The starting design was an 82-residue helical minibinder that lay against a MerR family transcriptional regulator from Actinomycetes, touching it mainly with its first and third helices. The target sequence may represent just one domain of the protein. All structures described here were predicted, and computation rather than measurement also decided whether a substitution strengthened binding, weakened it or left it alone.

Target sequence: MRVGDMAAATGVSPRLLRYYEEQGLLAPERSAAGQRLYAADDVERVARIRRLLDAGLSTTVIAQILACVCGGTGDVEPCLDPMLQEELARIDAKLAQLAEHRGRLEAIIEREEGTRSSGGTRRDPALLLASKR

Starting binder sequence: SARAPQAFVDTLEEALREGKGFLDIVDKAFREALALGLEPTFMRVVVAKNLRKAVKEGRMSEEEAEELEREAERRLEELLAQ

Folding the sequences together gives this model.
């Protein structure tokens, strides 16, 4: 199908379809006149690209995932799993790092609250201003 | 650059079809792929796929494929340690 039919089938603009090609995510054939020809399988491929982008993966990682799928084995699912598990592990590592950073900030906040509690049972603004001097 | 993942796949497929200098071709392909920012996990999967395919198609013994996979992994780990 030509780009206009592909855009209608996928809901993706012709400009974005060309961007996917530039990023190595699509490889349409060319007609004798040099026009892009998309296969029926490219409709599902675009849907997969969009799901992976929605999951927060970069086009660089997606290109590698899709190249593994298109590597001529015909056995798609076992090749996808290691690449996706690696990305999940990266996400888990970032979550752990953020949790650690959050914990450090909580400890700082607790020390500040503890300092205020030790400094007095009443919160006098004049006393607080005096301590800053 | 945009075609770097597919180029890596194509290079390994061709190297196995030729049968000569596979590890030298793989070493060069690893260096180029790392320079372009391709993931080591992707490279490992592509190597394993091609070797399994060669065994399934009768072009290589299981023992030979295991040895080539171990050596390819050793070379990749050396590059990653640099």
């Amino acid at each position: 199908m030509r780009v206009g039919d592909m855009a209608a089938a996928t809901g993706v603009s012709p400009r974005l379809l060309r961007y996917y090609e530039e990023q190595g995510l699509l490889a349409p054939e060319r007609s004798a006149a040099g026009q892009r020809l998309y296969a029926a399988d490219d409709v599902e491929r675009v849907a997969r690209i969009r799901r992976l982008l929605d999951a927060g993966l970069s086009t660089t990682v997606i290109a590698q995932i899709l190249a593994c799928v298109c590597g001529g084995t015909g056995d798609v699912e076992p090749c996808l799993d290691p690449m996706l598990q690696e990305e999940l592990a990266r996400i888990d590592a970032k979550l752990a790092q953020l949790a650690e950073h959050r914990g450090r900030l909580e400890a700082i906040i607790e020390r500040e609250e503890g300092t205020r509690s030790s400094g007095g049972t009443r919160r006098d603004p004049a006393l607080l201003l005096a301590s800053k001097r | 650059s945009a075609r770097a993942p597919q180029a890596f796949v194509d290079t390994l497929e061709e190297a196995l079809r030729e049968g000569k200098g596979f590890l030298d071709i793989v070493d060069k392909a690893f260096r180029e792929a790392l320079a372009l920012g391709l993931e080591p996990t992707f490279m490992r999967v592509v190597v394993a796929k091609n070797l399994r395919k060669a065994v399934k198609e009768g072009r290589m013994s299981e023992e030979e494929a295991e040895e080539l996979e171990r050596e390819a992994e050793r070379r990749l780990e050396e590059l990653l340690a640099q």

Near the binder's N-terminus, Ala2 rested on the target's Gln23. From helix 1, Pro5 lay against the target's Ala63 and Gln64, and Val9 against Ala67. In the loop before helix 3, the binder's Leu38 and Glu39 both touched Gln64, with Glu39 also making a backbone hydrogen bond to it and a salt bridge to the target's Arg90.

Helix 3 supplied the remaining contacts. Thr41 met the target's Pro82, Met83 and Glu86, Phe42 sat among Gln64, Ala67, Cys68 and Met83, and Val45 touched Cys68, Cys79 and Pro82. Lys49 lay along Cys79 and hydrogen-bonded to the backbone of Cys68. Each trial altered the best design so far, called the current lead, and was compared with it. Substitutions always refer to the binder.

Trial 1 made the substitution K49W, which was computed to be unfavorable. Lysine had reached the backbone of the target's Cys68 with a flexible chain tipped by an amino group. Tryptophan is broad and rigid, and probably could not follow the same path past Cys79. The variant could not be placed on the target with confidence, so its own contacts were unknown.

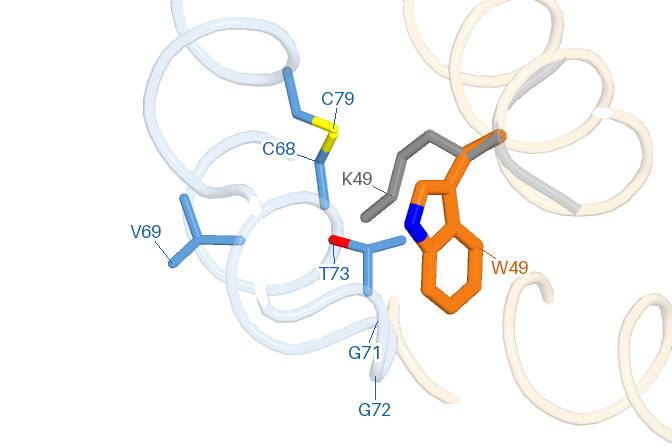
K49W near the target's Cys68 and Cys79, with the variant laid onto the earlier pose, the old side chain in gray, the new one in orange and target residues in blue. Dashes in these pictures mark polar contacts in a single prediction; the discussion ignores those that don't recur across predictions.

In trial 2, L38Y+T41G was also computed to be unfavorable, and no reliable binding pose emerged. Tyrosine put a large polar ring where leucine had rested on the target's Gln64. Glycine removed the side chain that had met Pro82, Met83 and Glu86, and it also tends to destabilize helices. Either change could have been responsible.

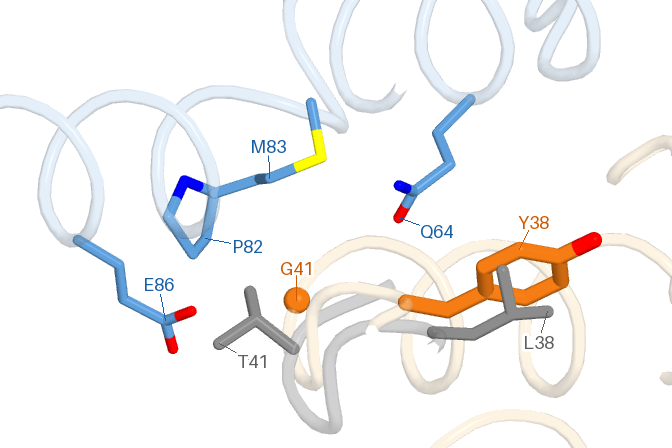
L38Y+T41G with the target's Gln64, Pro82, Met83 and Glu86.

Trial 3 combined P5A+L38F, with an unfavorable computed result. Both original residues had touched the target's Gln64, and Pro5 had also covered Ala63. Shrinking one while enlarging the other may have spoiled the fit around that stretch of target helix, but the complex was too uncertain to show this or to separate the effects.

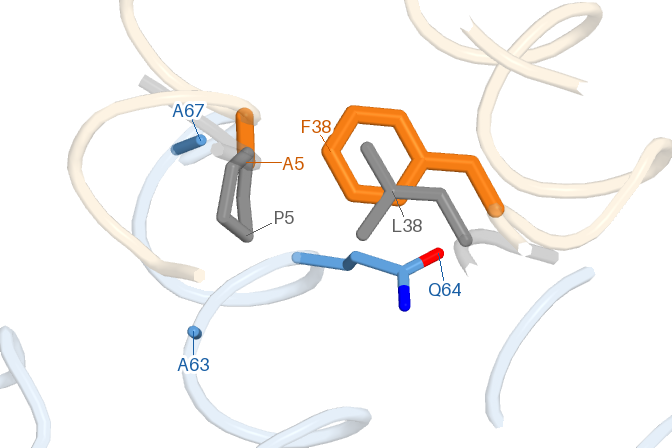
P5A+L38F beside the target's Ala63, Gln64 and Ala67.

For V45Q, in trial 4, the computed effect was about neutral. Glutamine kept valine's contact with the target's Pro82 but gave up Cys68 and Cys79, and the binder's Lys49 also slipped off Cys79. That these losses cost so little suggested that valine's packing here was not essential. With no gain, the starting design remained the current lead.

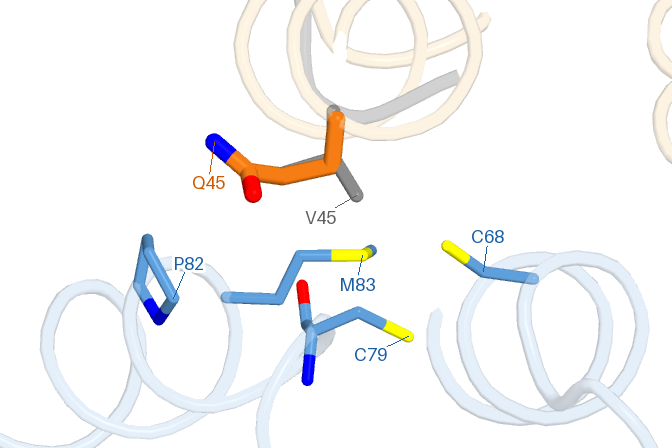
V45Q with the target's Cys68, Cys79, Pro82 and Met83.

Trial 5 tested Q6E+V45I, and the pair was computed to be unfavorable. The binder's Gln6 had only grazed the target's Ala67, and glutamate brought a negative charge to that nonpolar spot. Isoleucine added branched bulk where valine had fitted among Cys68, Cys79 and Pro82. Without a trustworthy pose, charge and crowding both remained possible explanations.

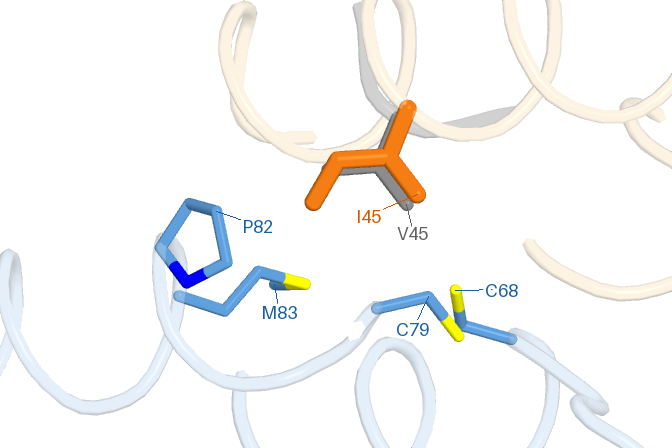
The V45I substitution of trial 5, near the target's Cys68, Cys79 and Pro82.

L38E+K49H, in trial 6, came out as unfavorable in the computation and left the binder's placement uncertain. Glutamate replaced a nonpolar contact on the target's Gln64 with a charged group. Histidine is shorter and stiffer than lysine and may have fallen short of the Cys68 backbone. This echoed the trouble with tryptophan at position 49, although the change at 38 could equally have been the cause.

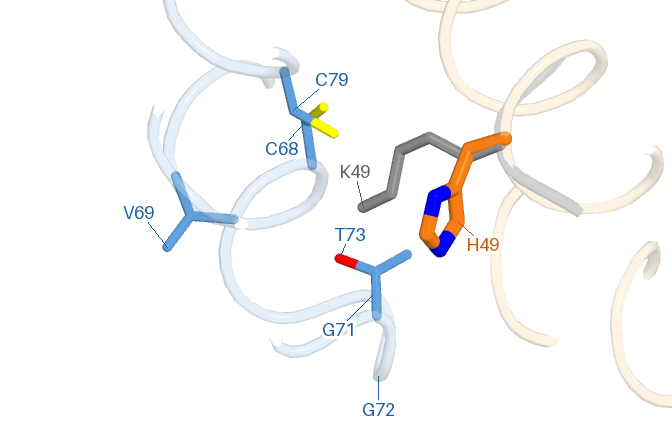
The K49H substitution of trial 6, laid onto the earlier pose near the target's Cys68 and Cys79.

Trial 7 introduced V45F alone, and it was computed to be unfavorable. No dependable complex was predicted, but the contrast with glutamine was informative. The space bounded by the target's Cys68, Cys79 and Pro82 had tolerated a flexible side chain that could turn away, whereas a rigid ring probably crowded it. A more hydrophobic residue helps only where there is room for it.

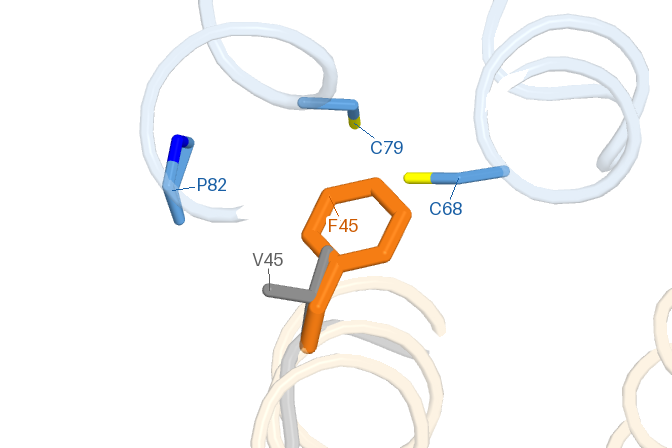
V45F laid onto the earlier pose, with the target's Cys68, Cys79 and Pro82.

The single substitution L38R made up trial 8, and its computed effect was unfavorable. Leucine's contact with the target's Gln64 had looked modest, yet putting a long, charged arginine there was enough to leave the binder without a well-defined pose. A compact nonpolar side chain seemed to suit this loop position, which also fitted the earlier paired trials with tyrosine, phenylalanine and glutamate.

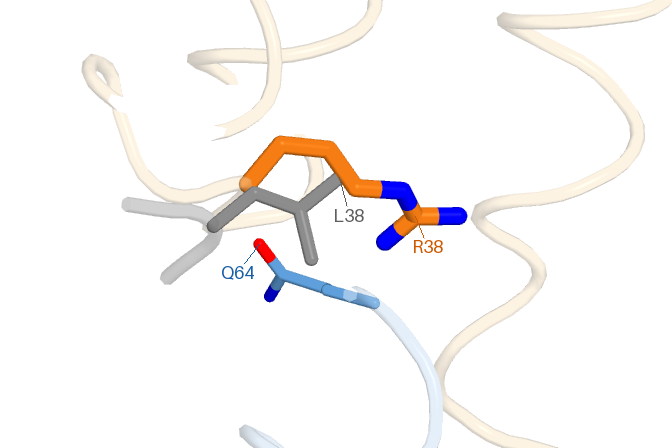
L38R next to the target's Gln64.

In trial 9, A2P+Q6F was computed to be strongly favorable. Where Gln6 had hardly reached the target's Ala67, Phe6 lay against both Leu66 and Ala67, covering a nonpolar patch with an aromatic ring. Pro2 kept alanine's contact with Gln23 and extended it to Gly24. Next door, the binder's Arg3 now touched Gly24 and hydrogen-bonded to its backbone, while Lys49 lost its contact with Cys79.

Proline restricts backbone motion and may have steadied the N-terminus so that Arg3 could engage. The gain could not be divided between that effect and the new aromatic packing. Both substitutions were carried forward in the new current lead.

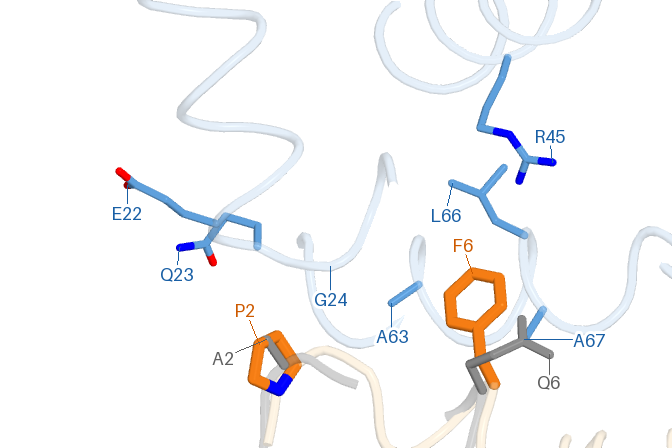
A2P+Q6F with the target's Gln23, Gly24, Leu66 and Ala67.

Trial 10, R3H+L38T, was computed to be strongly unfavorable. His3 made no lasting contact with the target, so arginine's hydrogen bond and packing at Gly24 were gone. Thr38 only brushed Gln64, and the binder's Val45 lost Cys79. Both replacements were shorter than the originals and apparently lacked the reach, though their shares of the loss were unknown.

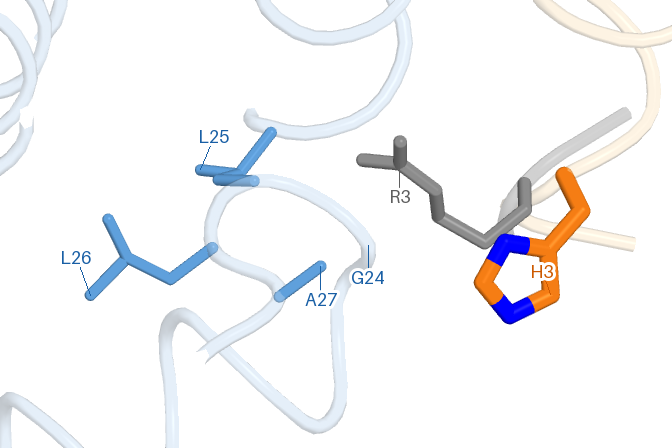
The R3H substitution of trial 10, beside the target's Gly24, Leu25, Leu26 and Ala27.

The computation rated P2Y+F42L, in trial 11, as strongly unfavorable, and it produced no convincing pose. Tyrosine removed proline's backbone restraint beside the target's Gln23 and Gly24. Leucine offered less surface than Phe42 had spread over Gln64, Ala67 and Met83. A looser N-terminus, an underfilled center or both could have accounted for the result.

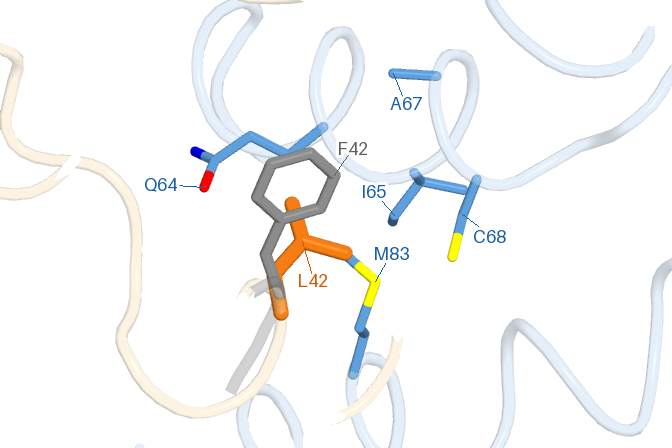
The F42L substitution of trial 11, laid onto the earlier pose among the target's Gln64, Ala67, Cys68 and Met83.

Trial 12 made the substitution E39S, which was computed to be favorable. Serine preserved the backbone hydrogen bond to the target's Gln64, gave up glutamate's packing there and its salt bridge to Arg90, and formed a hydrogen bond to Glu86. The binder's Pro2 also picked up a contact with Glu22.

Exposed salt bridges often contribute little because water competes for both partners. Glu39 had also held a negative charge near the target's Glu86, so a small neutral hydroxyl may have relieved repulsion. Ser39 joined the current lead.

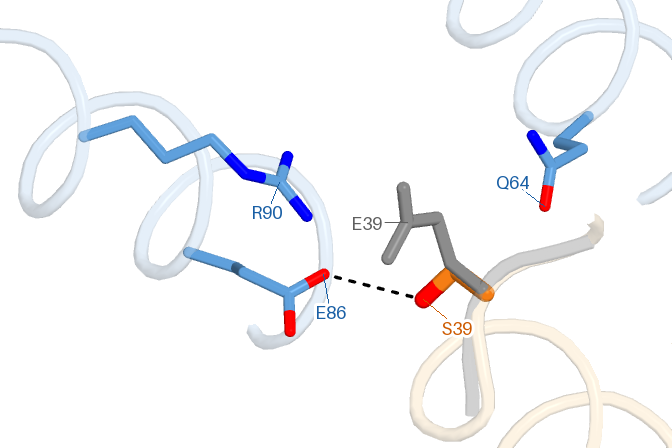
E39S with the target's Gln64, Glu86 and Arg90.

F42W+V45A followed in trial 13 and was computed to be favorable. Trp42 kept phenylalanine's packing on the target's Gln64 and Met83, traded Ala67 and Cys68 for Leu80, and added a hydrogen bond to the backbone of Gln64. Tryptophan's ring NH can donate such a bond, which phenylalanine's ring cannot.

Ala45 only skimmed Cys79 and Leu80, whereas valine had rested on Cys79 and Pro82. The binder's Val46 gained a contact with Cys68, and Lys49 lost one with Cys70. Positions 42 and 45 lie about a helical turn apart, so the smaller alanine plausibly made room for the larger ring. Neither was tested alone, and they entered the current lead together.

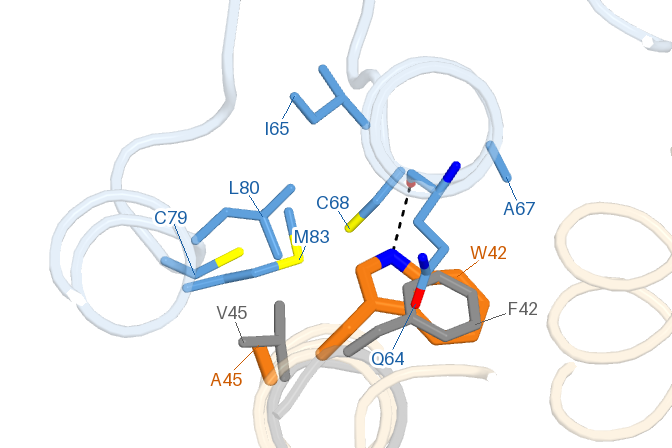
F42W+V45A with the target's Gln64, Cys68, Cys79, Leu80 and Met83.

In trial 14, the computed effect of F6Q+A45S was strongly unfavorable, and the binder no longer had a credible pose. Restoring glutamine removed the ring that had covered the target's Leu66 and Ala67. Serine added a hydroxyl near Cys79 and Leu80. Because Ala45 had made so little contact, losing Phe6 was the likelier cause, but the pairing left that unproven.

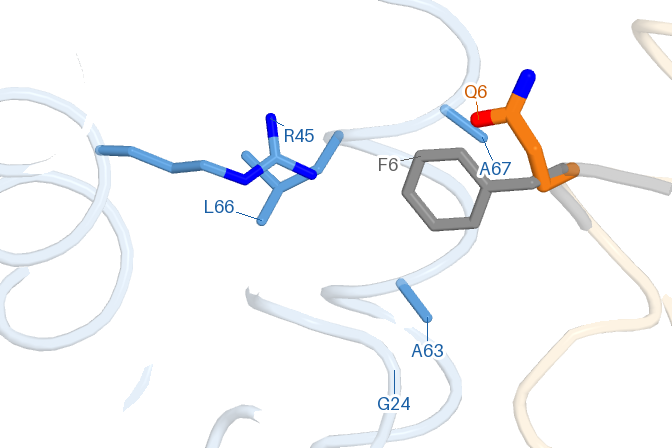
The F6Q substitution of trial 14, near the target's Ala63, Leu66 and Ala67.

Trial 15 tested K28R, which was computed to be essentially neutral. This position in the binder's helix 2 had no persistent contact with the target as either lysine or arginine, and the exchange conserved the positive charge. The current lead stayed as it was.

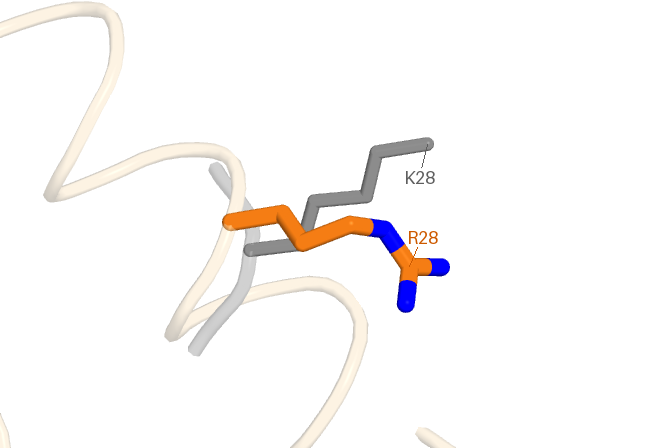
K28R, with no target residue close enough to be drawn.

K49R+K56R, in trial 16, made little computed difference. Arg49 kept lysine's packing on the target's Cys68 and extended to Cys70, while position 56 stayed off the target. Elsewhere, the binder's Pro2 regained Gly24 and Val46 lost Cys68. Arginine shares lysine's length, flexibility and charge, which may explain why it was tolerated where the rings had seemed not to be. The pair was not kept.

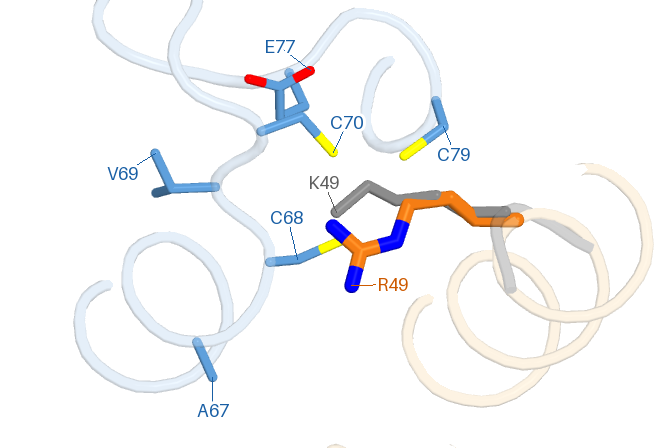
The K49R substitution of trial 16, near the target's Cys68, Cys70 and Cys79.

Trial 17 introduced G21P, with a roughly neutral computed outcome. Neither glycine nor proline at this binder loop position held a contact with the target. Any stiffening of the loop apparently did not reach the interface, and the substitution was left out.

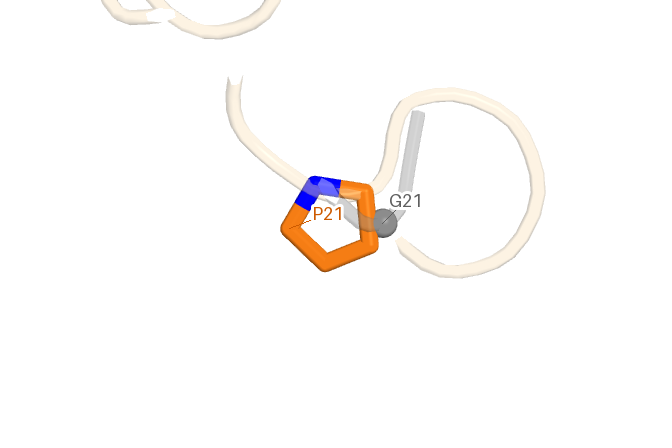
G21P, with no target residue near enough to appear.

In trial 18, E69R was computed to be neither favorable nor unfavorable to any clear degree. It reversed a charge on the binder's helix 4, but neither side chain engaged the target, which probably explained the lack of effect. The current lead was again retained.

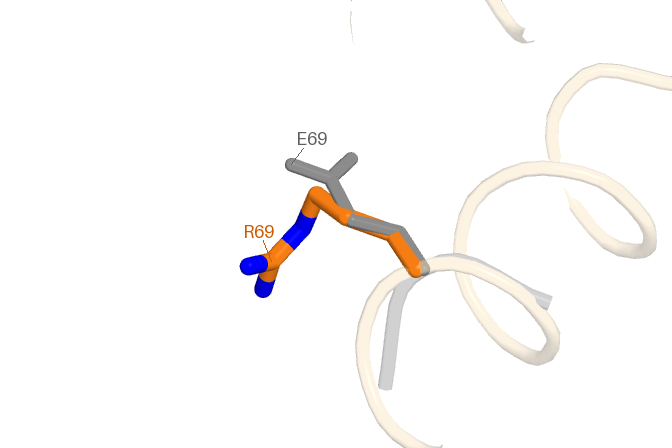
E69R, with no target residue within drawing range.

The best design overall was therefore the one from trial 13, carrying A2P+Q6F+E39S+F42W+V45A. Its predicted binding was far better than that of the starting design, and its interface was modelled with confidence. In this final model, Ser39 kept its backbone hydrogen bond to the target's Gln64, while the hydrogen bond to Glu86 came from the binder's Thr41.

Final binder sequence: SPRAPFAFVDTLEEALREGKGFLDIVDKAFREALALGLSPTWMRAVVAKNLRKAVKEGRMSEEEAEELEREAERRLEELLAQ

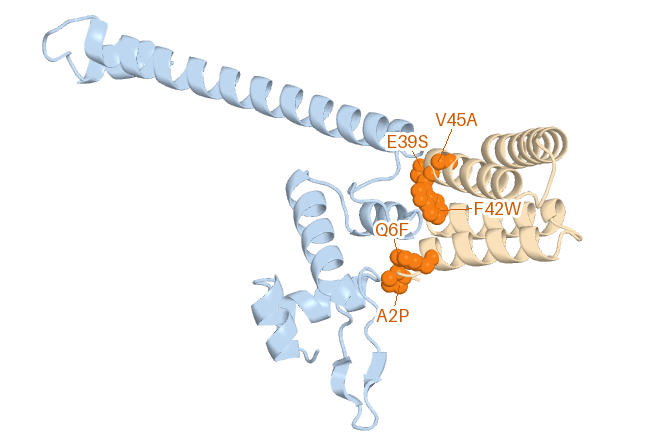
The whole final complex, with the target in pale blue, the binder in pale orange and the side chains that differ from the start as orange spheres.

Taken together, the predictions favored a binder that surrounded the target's Gln64 and covered the nonpolar surface nearby. At the center, they favored a large aromatic residue at binder position 42, with tryptophan reaching Leu80, Met83 and the Gln64 backbone, paired with a small alanine at 45. Helix 1 did best with phenylalanine at 6 over Leu66 and Ala67, supported by Pro5 and Val9. At the N-terminus, a rigid Pro2 and a long, hydrogen-bonding Arg3 engaged Gln23 and Gly24. Around the center, the preferred residues were leucine at 38, a small neutral serine at 39, threonine at 41 against Pro82, Met83 and Glu86, and Val46 with a flexible lysine or arginine at 49 against Cys68.

The predictions argued against bulky rings at 45 and 49, a charged replacement for Leu38, and an acidic side chain at 39 near the target's Glu86. With less certainty, because the substitutions came in pairs, they also discouraged other replacements at 38, smaller residues at 3, 5, 41 and 42, polar ones at 6, and tyrosine at 2. The changes tried away from the interface offered no predicted benefit.